# Fitting a nanobody to erythropoietin

A glutamate projects from a helix of human erythropoietin, the hormone that drives red blood cell production, into a cluster of hydrogen bonds from a nanobody binder. All structures and outcomes here are computed rather than measured, so every verdict on binding is a prediction.

Target: APPRLICDSRVLERYLLEAKEAENITTGCAEHCSLNENITVPDTKVNFYAWKRMEVGQQAVEVWQGLALLSEAVLRGQALLVNSSQPWEPLQLHVDKAVSGLRSLTTLLRALGAQKEAISPPDAASAAPLRTITADTFRKLFRVYSNFLRGKLKLYTGEACRTGDR

Starting binder: QVQLQESGGGLVQPGGSLRLSCAASGFTFSLFAMSWVRQAPGEGREWVSDISITGGLTFYADSVKGRFTIARDNVKNTLYLLMDSLKSDDTAVYYCARRRDPIPLGGRGEYDHWGQGTQVTVSS

Structure prediction before any mutation:
């Protein structure tokens, strides 16, 4: 079977470091880091006890929906920068890195089986809508990305890597 | 069972308009990017358009850009293709297709499920 790279803790740590670096550069960019619109992003808050009682398929739905919505949000942010009259180069670099990172995470989670679990849970047709919030700055966008990685993604992959590693 | 069912095709004169629909069932529609792909008689399948999971990002083949509009309704689990200024070259069977990845790739990437197709014929 192909290696499950997301189960190596160094892999997730690398994504988290890139997200933190992106967030860090946005704390100093004031006007250049406004999105100038409200973009819908996943709510990253996790109730640990409620999460642990979810079936793995439901956890996968939450993670897959969150990853998909966050990916679209970052791509929207990238498009807004392309149309900017004076884009700030460090921001553009980190947005491009985030787009690439989210694409590779999608591949790694598919290899772990997350999409199959999300489309096959016992209650797929009745799954609750994903909770969302808004972001109006790139700082908030990257903070949501970072919090998603530390929260739902880490919890899901930790569980899935333990039960699927045979 | 994943099902994609197209409708809304038909015969139309050049310059006319049609709206295609694709009813989705058997999966969580809002988790998937979707595409329209067409196949003209005697030809291979040609990508027409992609739409992201929320509808916020759309992509079009150069041959239809400015004339076609892709849309989705995640409450009704339905994908749409609004076709204006139709030409004889648009004559084809139009397929609704589900993308493997949640981010559209502008015609590249894989499709993991297809509808049965709906015929669009543009002739005078």
């Amino acid at each position: 079977a192909p290696p499950r790279l997301i189960c190596d803790s160094r892999v997730l740590e690398r994504y988290l470091l890139e997200a933190k670096e992106a967030e860090n550069i946005t704390t100093g960019c004031a006007e250049h880091c406004s999105l100038n619109e409200n973009i819908t992003v996943p709510d990253t808050k996790v109730n640990f006890y409620a999460w642990k009682r979810m079936e793995v398929g439901q956890q996968a739905v939450e993670v897959w929906q969150g990853l998909a919505l966050l990916s679209e949000a970052v791509l929207r942010g990238q498009a807004l920068l392309v149309n900017s009259s004076q884009p700030w180069e460090p921001l553009q670099l980190h947005v491009d890195k985030a787009v690439s990172g989210l694409r590779s995470l999608t591949t790694l989670l598919r290899a772990l089986g997350a999409q199959k679990e999300a489309i096959s849970p016992p209650d797929a047709a009745s799954a609750a809508p994903l909770r969302t919030i808004t972001a109006d700055t790139f700082r908030k966008l990257f903070r949501v990305y970072s919090n998603f990685l530390r929260g739902k993604l880490k919890l899901y992959t930790g569980e899935a890597c333990r039960t699927g590693d045979r | 069972q994943v099902q994609l069912q197209e409708s809304g095709g038909g015969l139309v004169q050049p310059g006319g308009s049609l709206r295609l629909s694709c009813a989705a069932s058997g999966f969580t529609f809002s988790l998937f990017a979707m595409s329209w792909v067409r196949q003209a008689p005697g030809e291979g399948r040609e990508w027409v358009s992609d739409i992201s999971i929320t509808g916020g990002l759309t992509f079009y083949a150069d041959s239809v850009k400015g004339r076609f509009t892709i849309a989705r309704d995640n409450v009704k689990n339905t994908l749409y293709l609004l076709m204006d200024s139709l030409k004889s070259d648009d004559t084809a069977v139009y397929y609704c297709a589900r993308r493997r990845d949640p981010i559209p790739l502008g015609g590249r990437g894989e499709y993991d499920h297809w509808g049965q197709g709906t015929q669009v014929t543009v002739s005078s």

Numbering runs sequentially along each chain, without an antibody scheme. The glutamate, target Glu72, meets Ser52, Thr54 and Gly56 of the binder's CDR2 loop, while Asp101 in CDR3 pairs with target Arg110. Each trial alters the working design, the best binder so far, and is compared with it.

## Trial 1

Is Thr54→Ser expected to increase affinity? No; little change is expected, and threonine stays for now. Serine keeps this CDR2 position's hydrogen bonds to target Glu72 but, lacking a methyl group, stops packing against it.

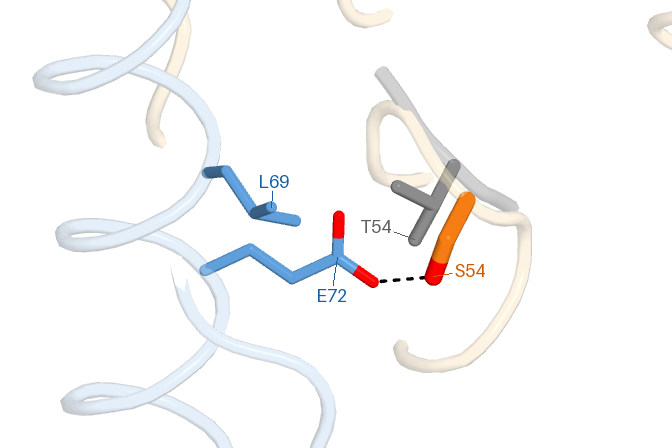
Thr54→Ser beside target Leu69 and Glu72, with the old side chain gray, the new orange and target residues blue. Each close-up shows one of several predicted models, with close polar atoms joined by dashes; the text counts only contacts that most of the models share.

## Trial 2

With Pro104→Asn, would binding get stronger? Yes, it is predicted to get far stronger, and the substitution is kept. The CDR3 proline has no stable target contact, whereas asparagine hydrogen-bonds to and rests against target Arg103. The binder also repositions, so both the polar contact and a freer backbone may contribute.

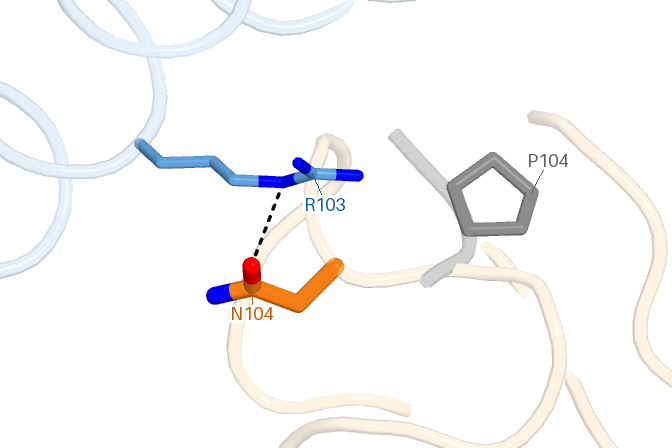
Pro104→Asn near target Arg103, with the old binder overlaid on the new pose.

## Trial 3

Is Thr54→Ser/Pro102→Val an upgrade or a downgrade for binding? A predicted upgrade, and both carry forward. In CDR3, valine retains proline's contacts with target Ala68 and Ser71 and trades Trp64 for Glu72, to which binder Ser54 still hydrogen-bonds. This trial alone cannot divide the credit.

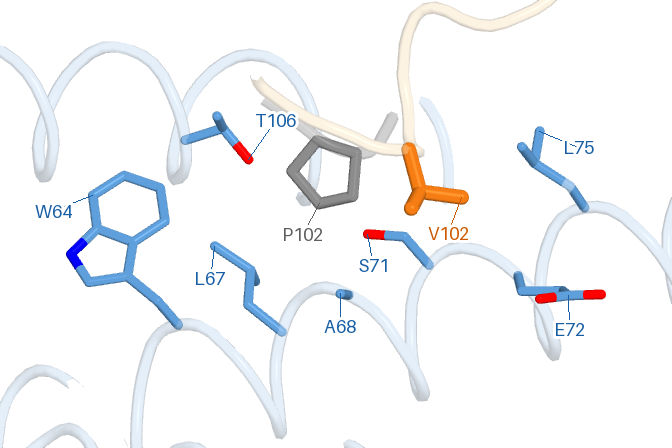
Pro102→Val among target Trp64, Ala68, Ser71 and Glu72.

## Trial 4

Is Gly26→Tyr expected to raise affinity? No; it should stay about level, and glycine remains. This CDR1 position only grazes a target loop, at Ala125 before and Ile119 through Pro122 afterward, so the ring apparently finds little to grip.

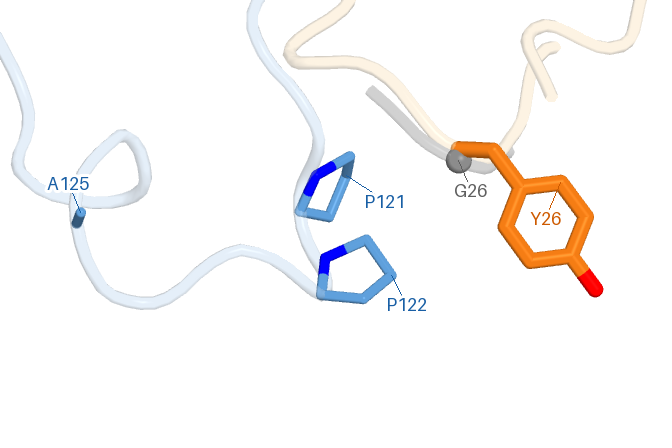
Gly26→Tyr near target Pro121, Pro122 and Ala125.

## Trial 5

Would Phe27→Ile/Arg98→Trp strengthen binding? No, modelled binding weakens sharply, and the pair is dropped. Binder position 27 stays marginal, while position 98, previously without a steady partner, lies against target Ile119. The binder shifts and loses its Asp101 salt bridge to target Arg110, a plausible cost attributable to either substitution or both.

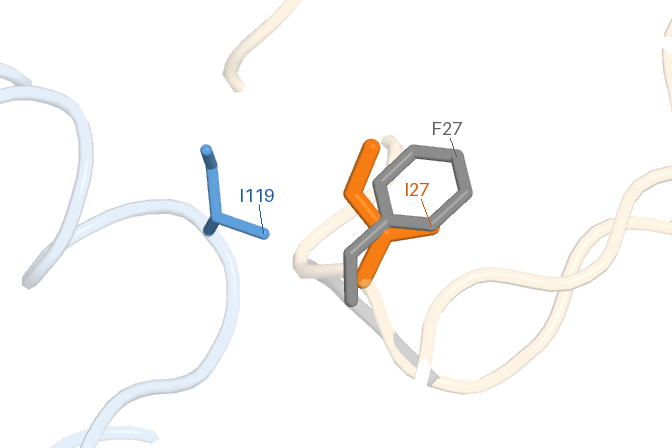
Phe27→Ile near target Ile119, with the old binder overlaid on the new pose.

## Trial 6

Is the reversion Ser54→Thr an upgrade or a downgrade? A slight predicted downgrade, so serine stays. Threonine regains packing against target Glu72, but the pose moves and binder Asp101 loses its salt bridge. Since the two residues tie in trial 1, serine's edge seems to depend on context.

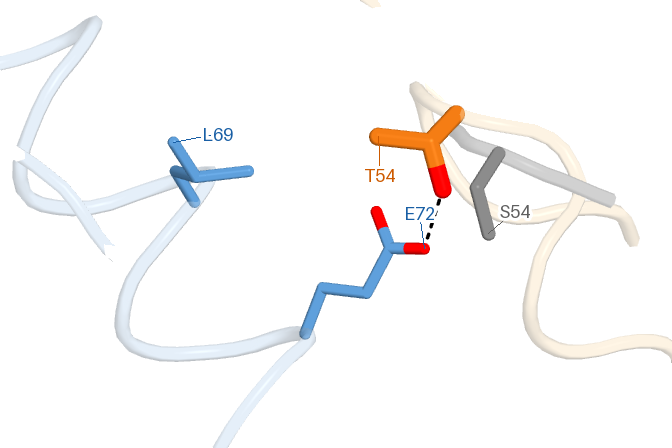
Ser54→Thr beside target Leu69 and Glu72.

## Trial 7

Should Ile103→Leu increase affinity? No; a large decrease is expected, and isoleucine stays. This CDR3 residue nestles among target Ser71, Leu75, Val99, Leu102 and Arg103. Leucine misses Val99, and binder Asp101 loses its hold on target Thr106 and Arg110. Both side chains are hydrophobic, so where they branch probably matters.

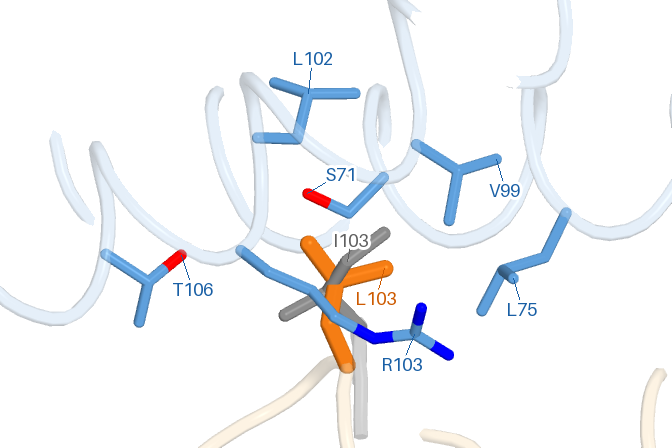
Ile103→Leu among target Ser71, Leu75, Val99, Leu102 and Arg103.

## Trial 8

If the binder carried Ser52→Lys, would it bind more tightly? No, it is predicted to bind far more weakly, so serine remains. Serine hydrogen-bonds to target Glu72, while the lysine variant cannot be placed reliably. Despite its complementary charge, lysine may be too long here.

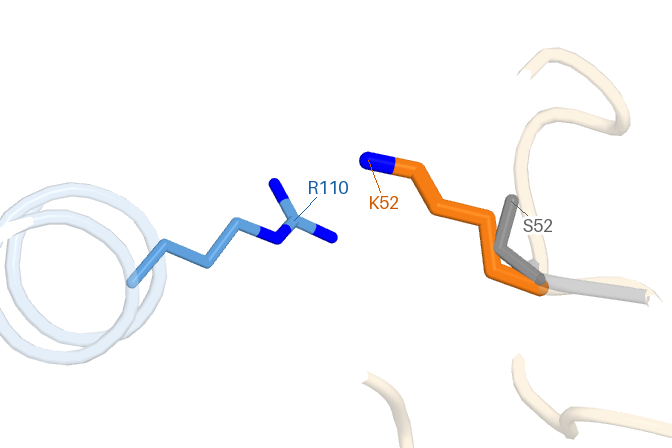
Ser52→Lys and target Arg110, with the old binder overlaid on the new pose.

## Trial 9

Is Arg108→Gly a step up or down for binding? A large predicted step down, and it is discarded. The CDR3 arginine leans against target Arg103 despite their like charges. Glycine makes no lasting contact, and binder Asp101 loses its salt bridge. Lost packing or a looser loop may outweigh any relief from repulsion.

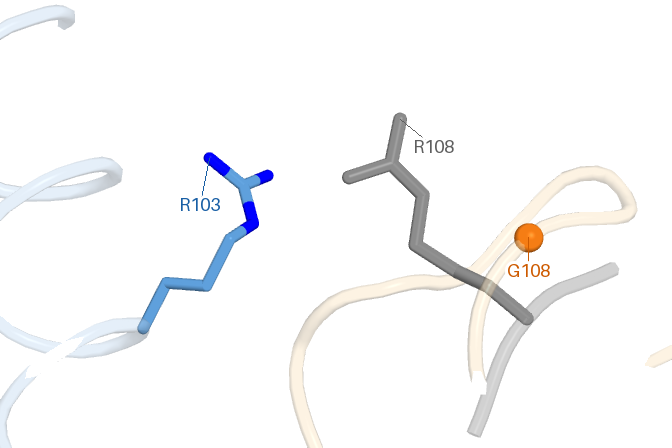
Arg108→Gly near target Arg103.

## Trial 10

Is Gly26→His expected to improve affinity? No; no real change is expected, and the working design stands. Histidine, like glycine, merely brushes target Ala125, which fits a peripheral position.

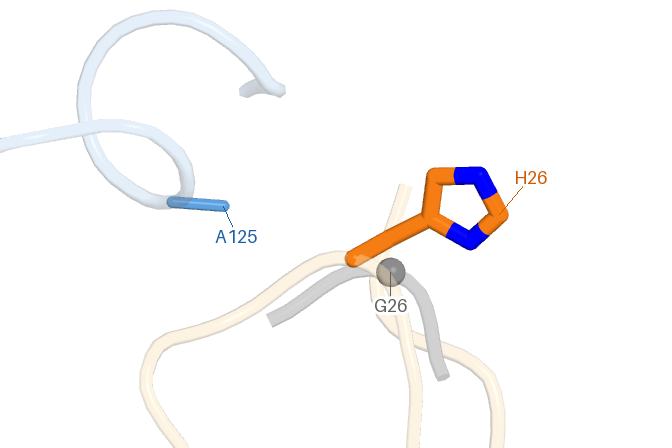
Gly26→His near target Ala125.

## Trial 11

Would Ile53→Lys/Arg108→Trp make binding stronger? No, computed binding is far weaker, and neither is kept. Beforehand, the CDR2 isoleucine touches target Ala68 and bonds through its backbone to Glu72, while the arginine meets target Arg103. The variant has no trustworthy pose, so contacts cannot assign blame.

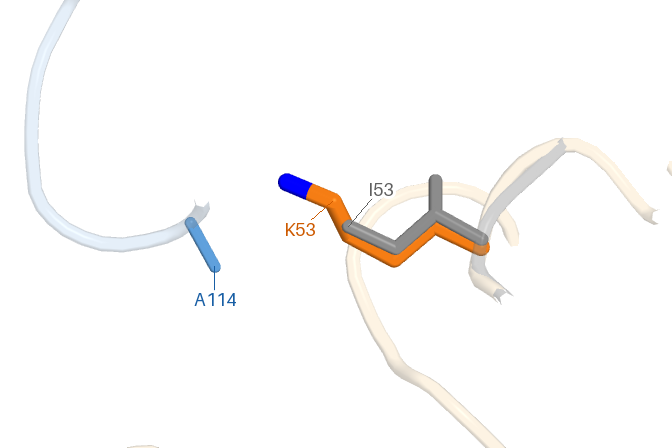
Ile53→Lys and target Ala114, with the old binder overlaid on the new pose.

## Trial 12

Is Val102→Phe/Asn104→Asp an upgrade or a downgrade? A predicted downgrade, so both are set aside. Aspartate replaces the hydrogen bond to target Arg103 with a salt bridge, while phenylalanine gains target Trp64 and Leu67 but leaves Glu72. The ring's bulk may drive the accompanying shift in pose, though neither substitution is tested alone.

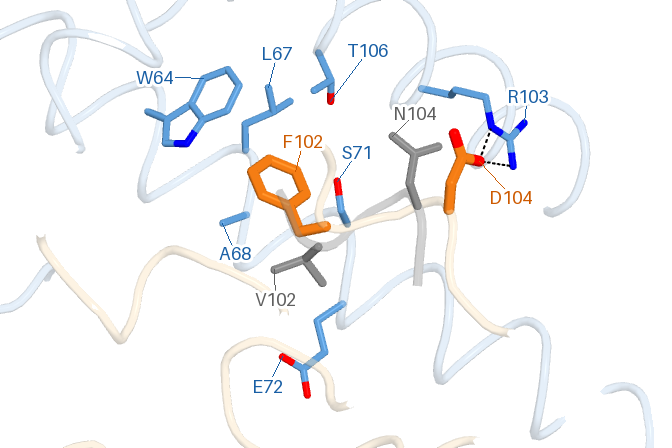
Val102→Phe/Asn104→Asp with target Trp64, Leu67, Glu72 and Arg103.

## Trial 13

Is Thr28→Leu expected to increase affinity? No; about the same affinity is expected, and threonine stays. This CDR1 position exchanges a hydrogen bond to the backbone of target Ala124 for packing against Ala127, apparently an even trade.

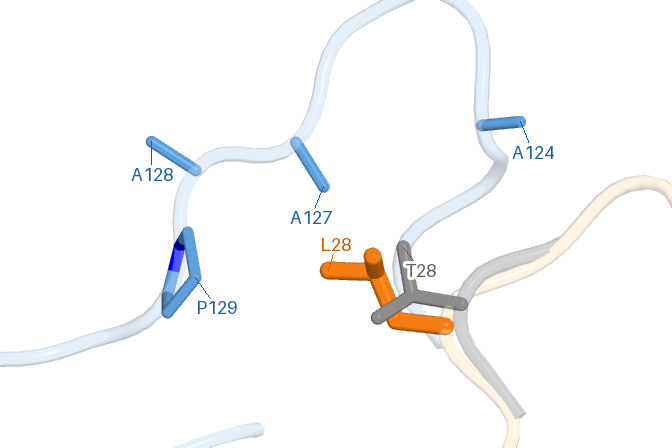
Thr28→Leu near target Ala124 and Ala127.

## Trial 14

With Ile53→Phe/Val102→Phe, would binding tighten? No, it is predicted to weaken greatly, and the pair is rejected. Binder Phe53 spreads from target Ala68 to Leu69 and Glu72, and binder Phe102 adds target Trp64, Leu67 and Thr106 while leaving Glu72. The backbones at binder positions 53 and 54 stop bonding to that glutamate, suggesting that the added bulk displaces CDR2.

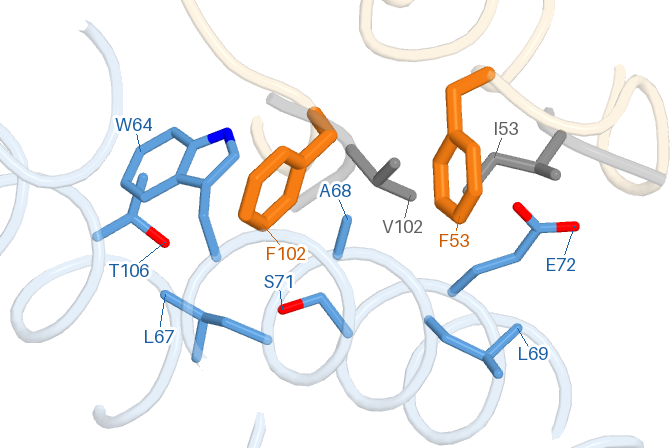
Ile53→Phe/Val102→Phe with target Trp64, Ala68, Leu69, Glu72 and Thr106.

## Trial 15

Is Gly26→Asp/Arg100→Glu an upgrade or a downgrade? Neither; it is a predicted sideways move and is not adopted. Binder position 26 remains peripheral. At position 100, glutamate turns a like-charge encounter with target Arg110 into a salt bridge and adds a backbone hydrogen bond to target Gln115. These contacts leave the lack of gain unexplained.

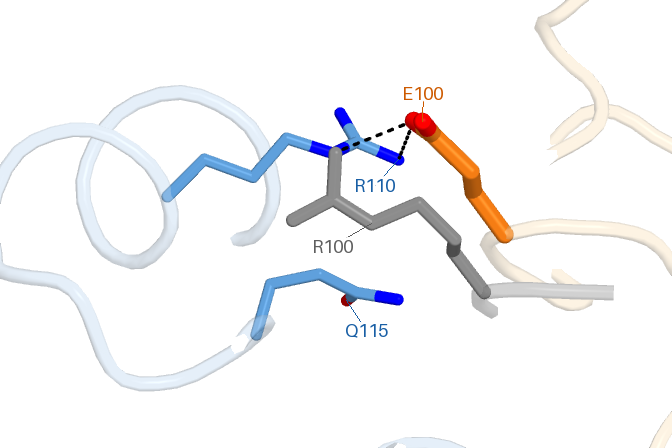
Arg100→Glu with target Arg110 and Gln115.

## Trial 16

Should Thr28→Tyr raise affinity? No; a decrease is expected, and threonine remains. Tyrosine gives up the bond to target Ala124, bonds to the Ser126 backbone and lies along Pro122, Asp123 and Leu130. Binder Leu31 loses target Gln65, which may offset the broader contact.

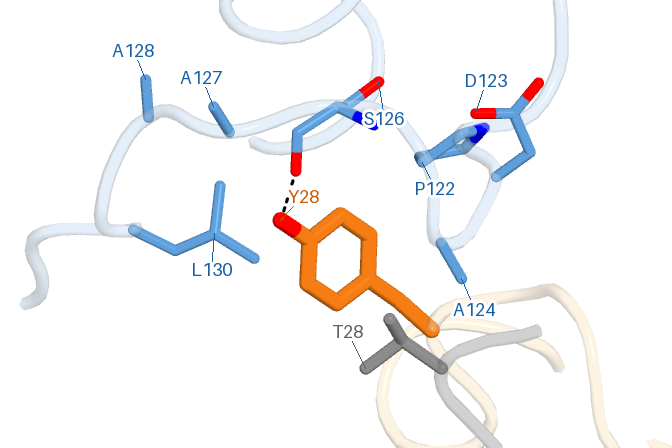
Thr28→Tyr among target Pro122, Asp123, Ala124, Ser126 and Leu130.

## Trial 17

Would Ser52→Tyr/Asp101→Trp strengthen binding? No, predicted binding falls steeply, and both are discarded. Large aromatics replace small polar partners of target Glu72 and Arg110, and no dependable pose emerges. Either replacement could be responsible.

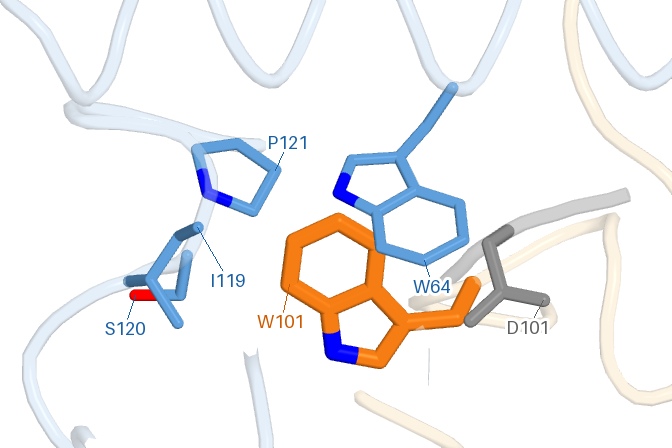
Asp101→Trp with target Trp64 and Ile119 through Pro121, the old binder overlaid on the new pose.

## Trial 18

Is Ile53→Arg an upgrade or a downgrade? A slight predicted upgrade, and it is kept. Arginine retains target Ala68 and reaches Leu69, although binder positions 53 and 54 lose their backbone bonds to target Glu72. No salt bridge appears, so packing by its long, flexible chain may explain the gain.

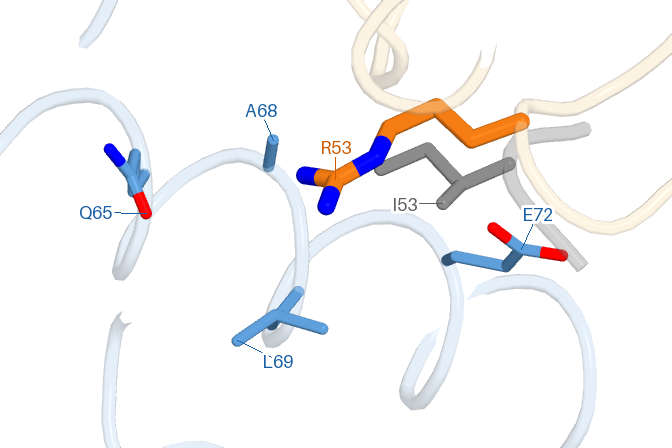
Ile53→Arg beside target Gln65, Ala68, Leu69 and Glu72.

## What this target wants

The best design carries Ile53→Arg/Thr54→Ser/Pro102→Val/Pro104→Asn. Its interface is modelled with confidence, and it is predicted to bind far better than the starting binder.

Final binder: QVQLQESGGGLVQPGGSLRLSCAASGFTFSLFAMSWVRQAPGEGREWVSDISRSGGLTFYADSVKGRFTIARDNVKNTLYLLMDSLKSDDTAVYYCARRRDVINLGGRGEYDHWGQGTQVTVSS

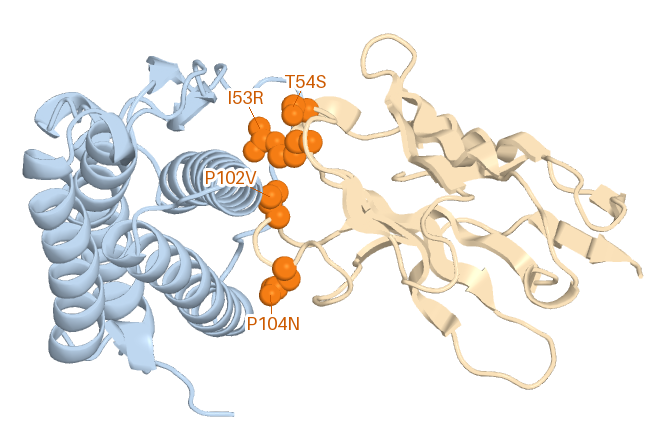
The final complex, with the target pale blue, the binder pale orange and side chains that differ from the start as orange spheres.

In CDR2, the predictions favor small hydroxyl side chains at positions 52 and 54 to hydrogen-bond with target Glu72, and they mildly prefer arginine to isoleucine at 53.

In CDR3, they favor compact Val102 against the helix bearing that glutamate, β-branched Ile103 between target Leu75 and Val99, and polar Asn104 facing target Arg103, the clearest gain from a single substitution. Binder Asp101 also looks worth preserving, since losing its salt bridge to target Arg110 repeatedly accompanies weaker predicted binding.

The predictions disfavor lysine at binder position 52, leucine at 103 and glycine at 108. Large aromatics in CDR2 and CDR3 also fare poorly, though they appear only in paired substitutions. The CDR1 substitutions bring no predicted gain, and neither extra contacts nor a new salt bridge guarantees one.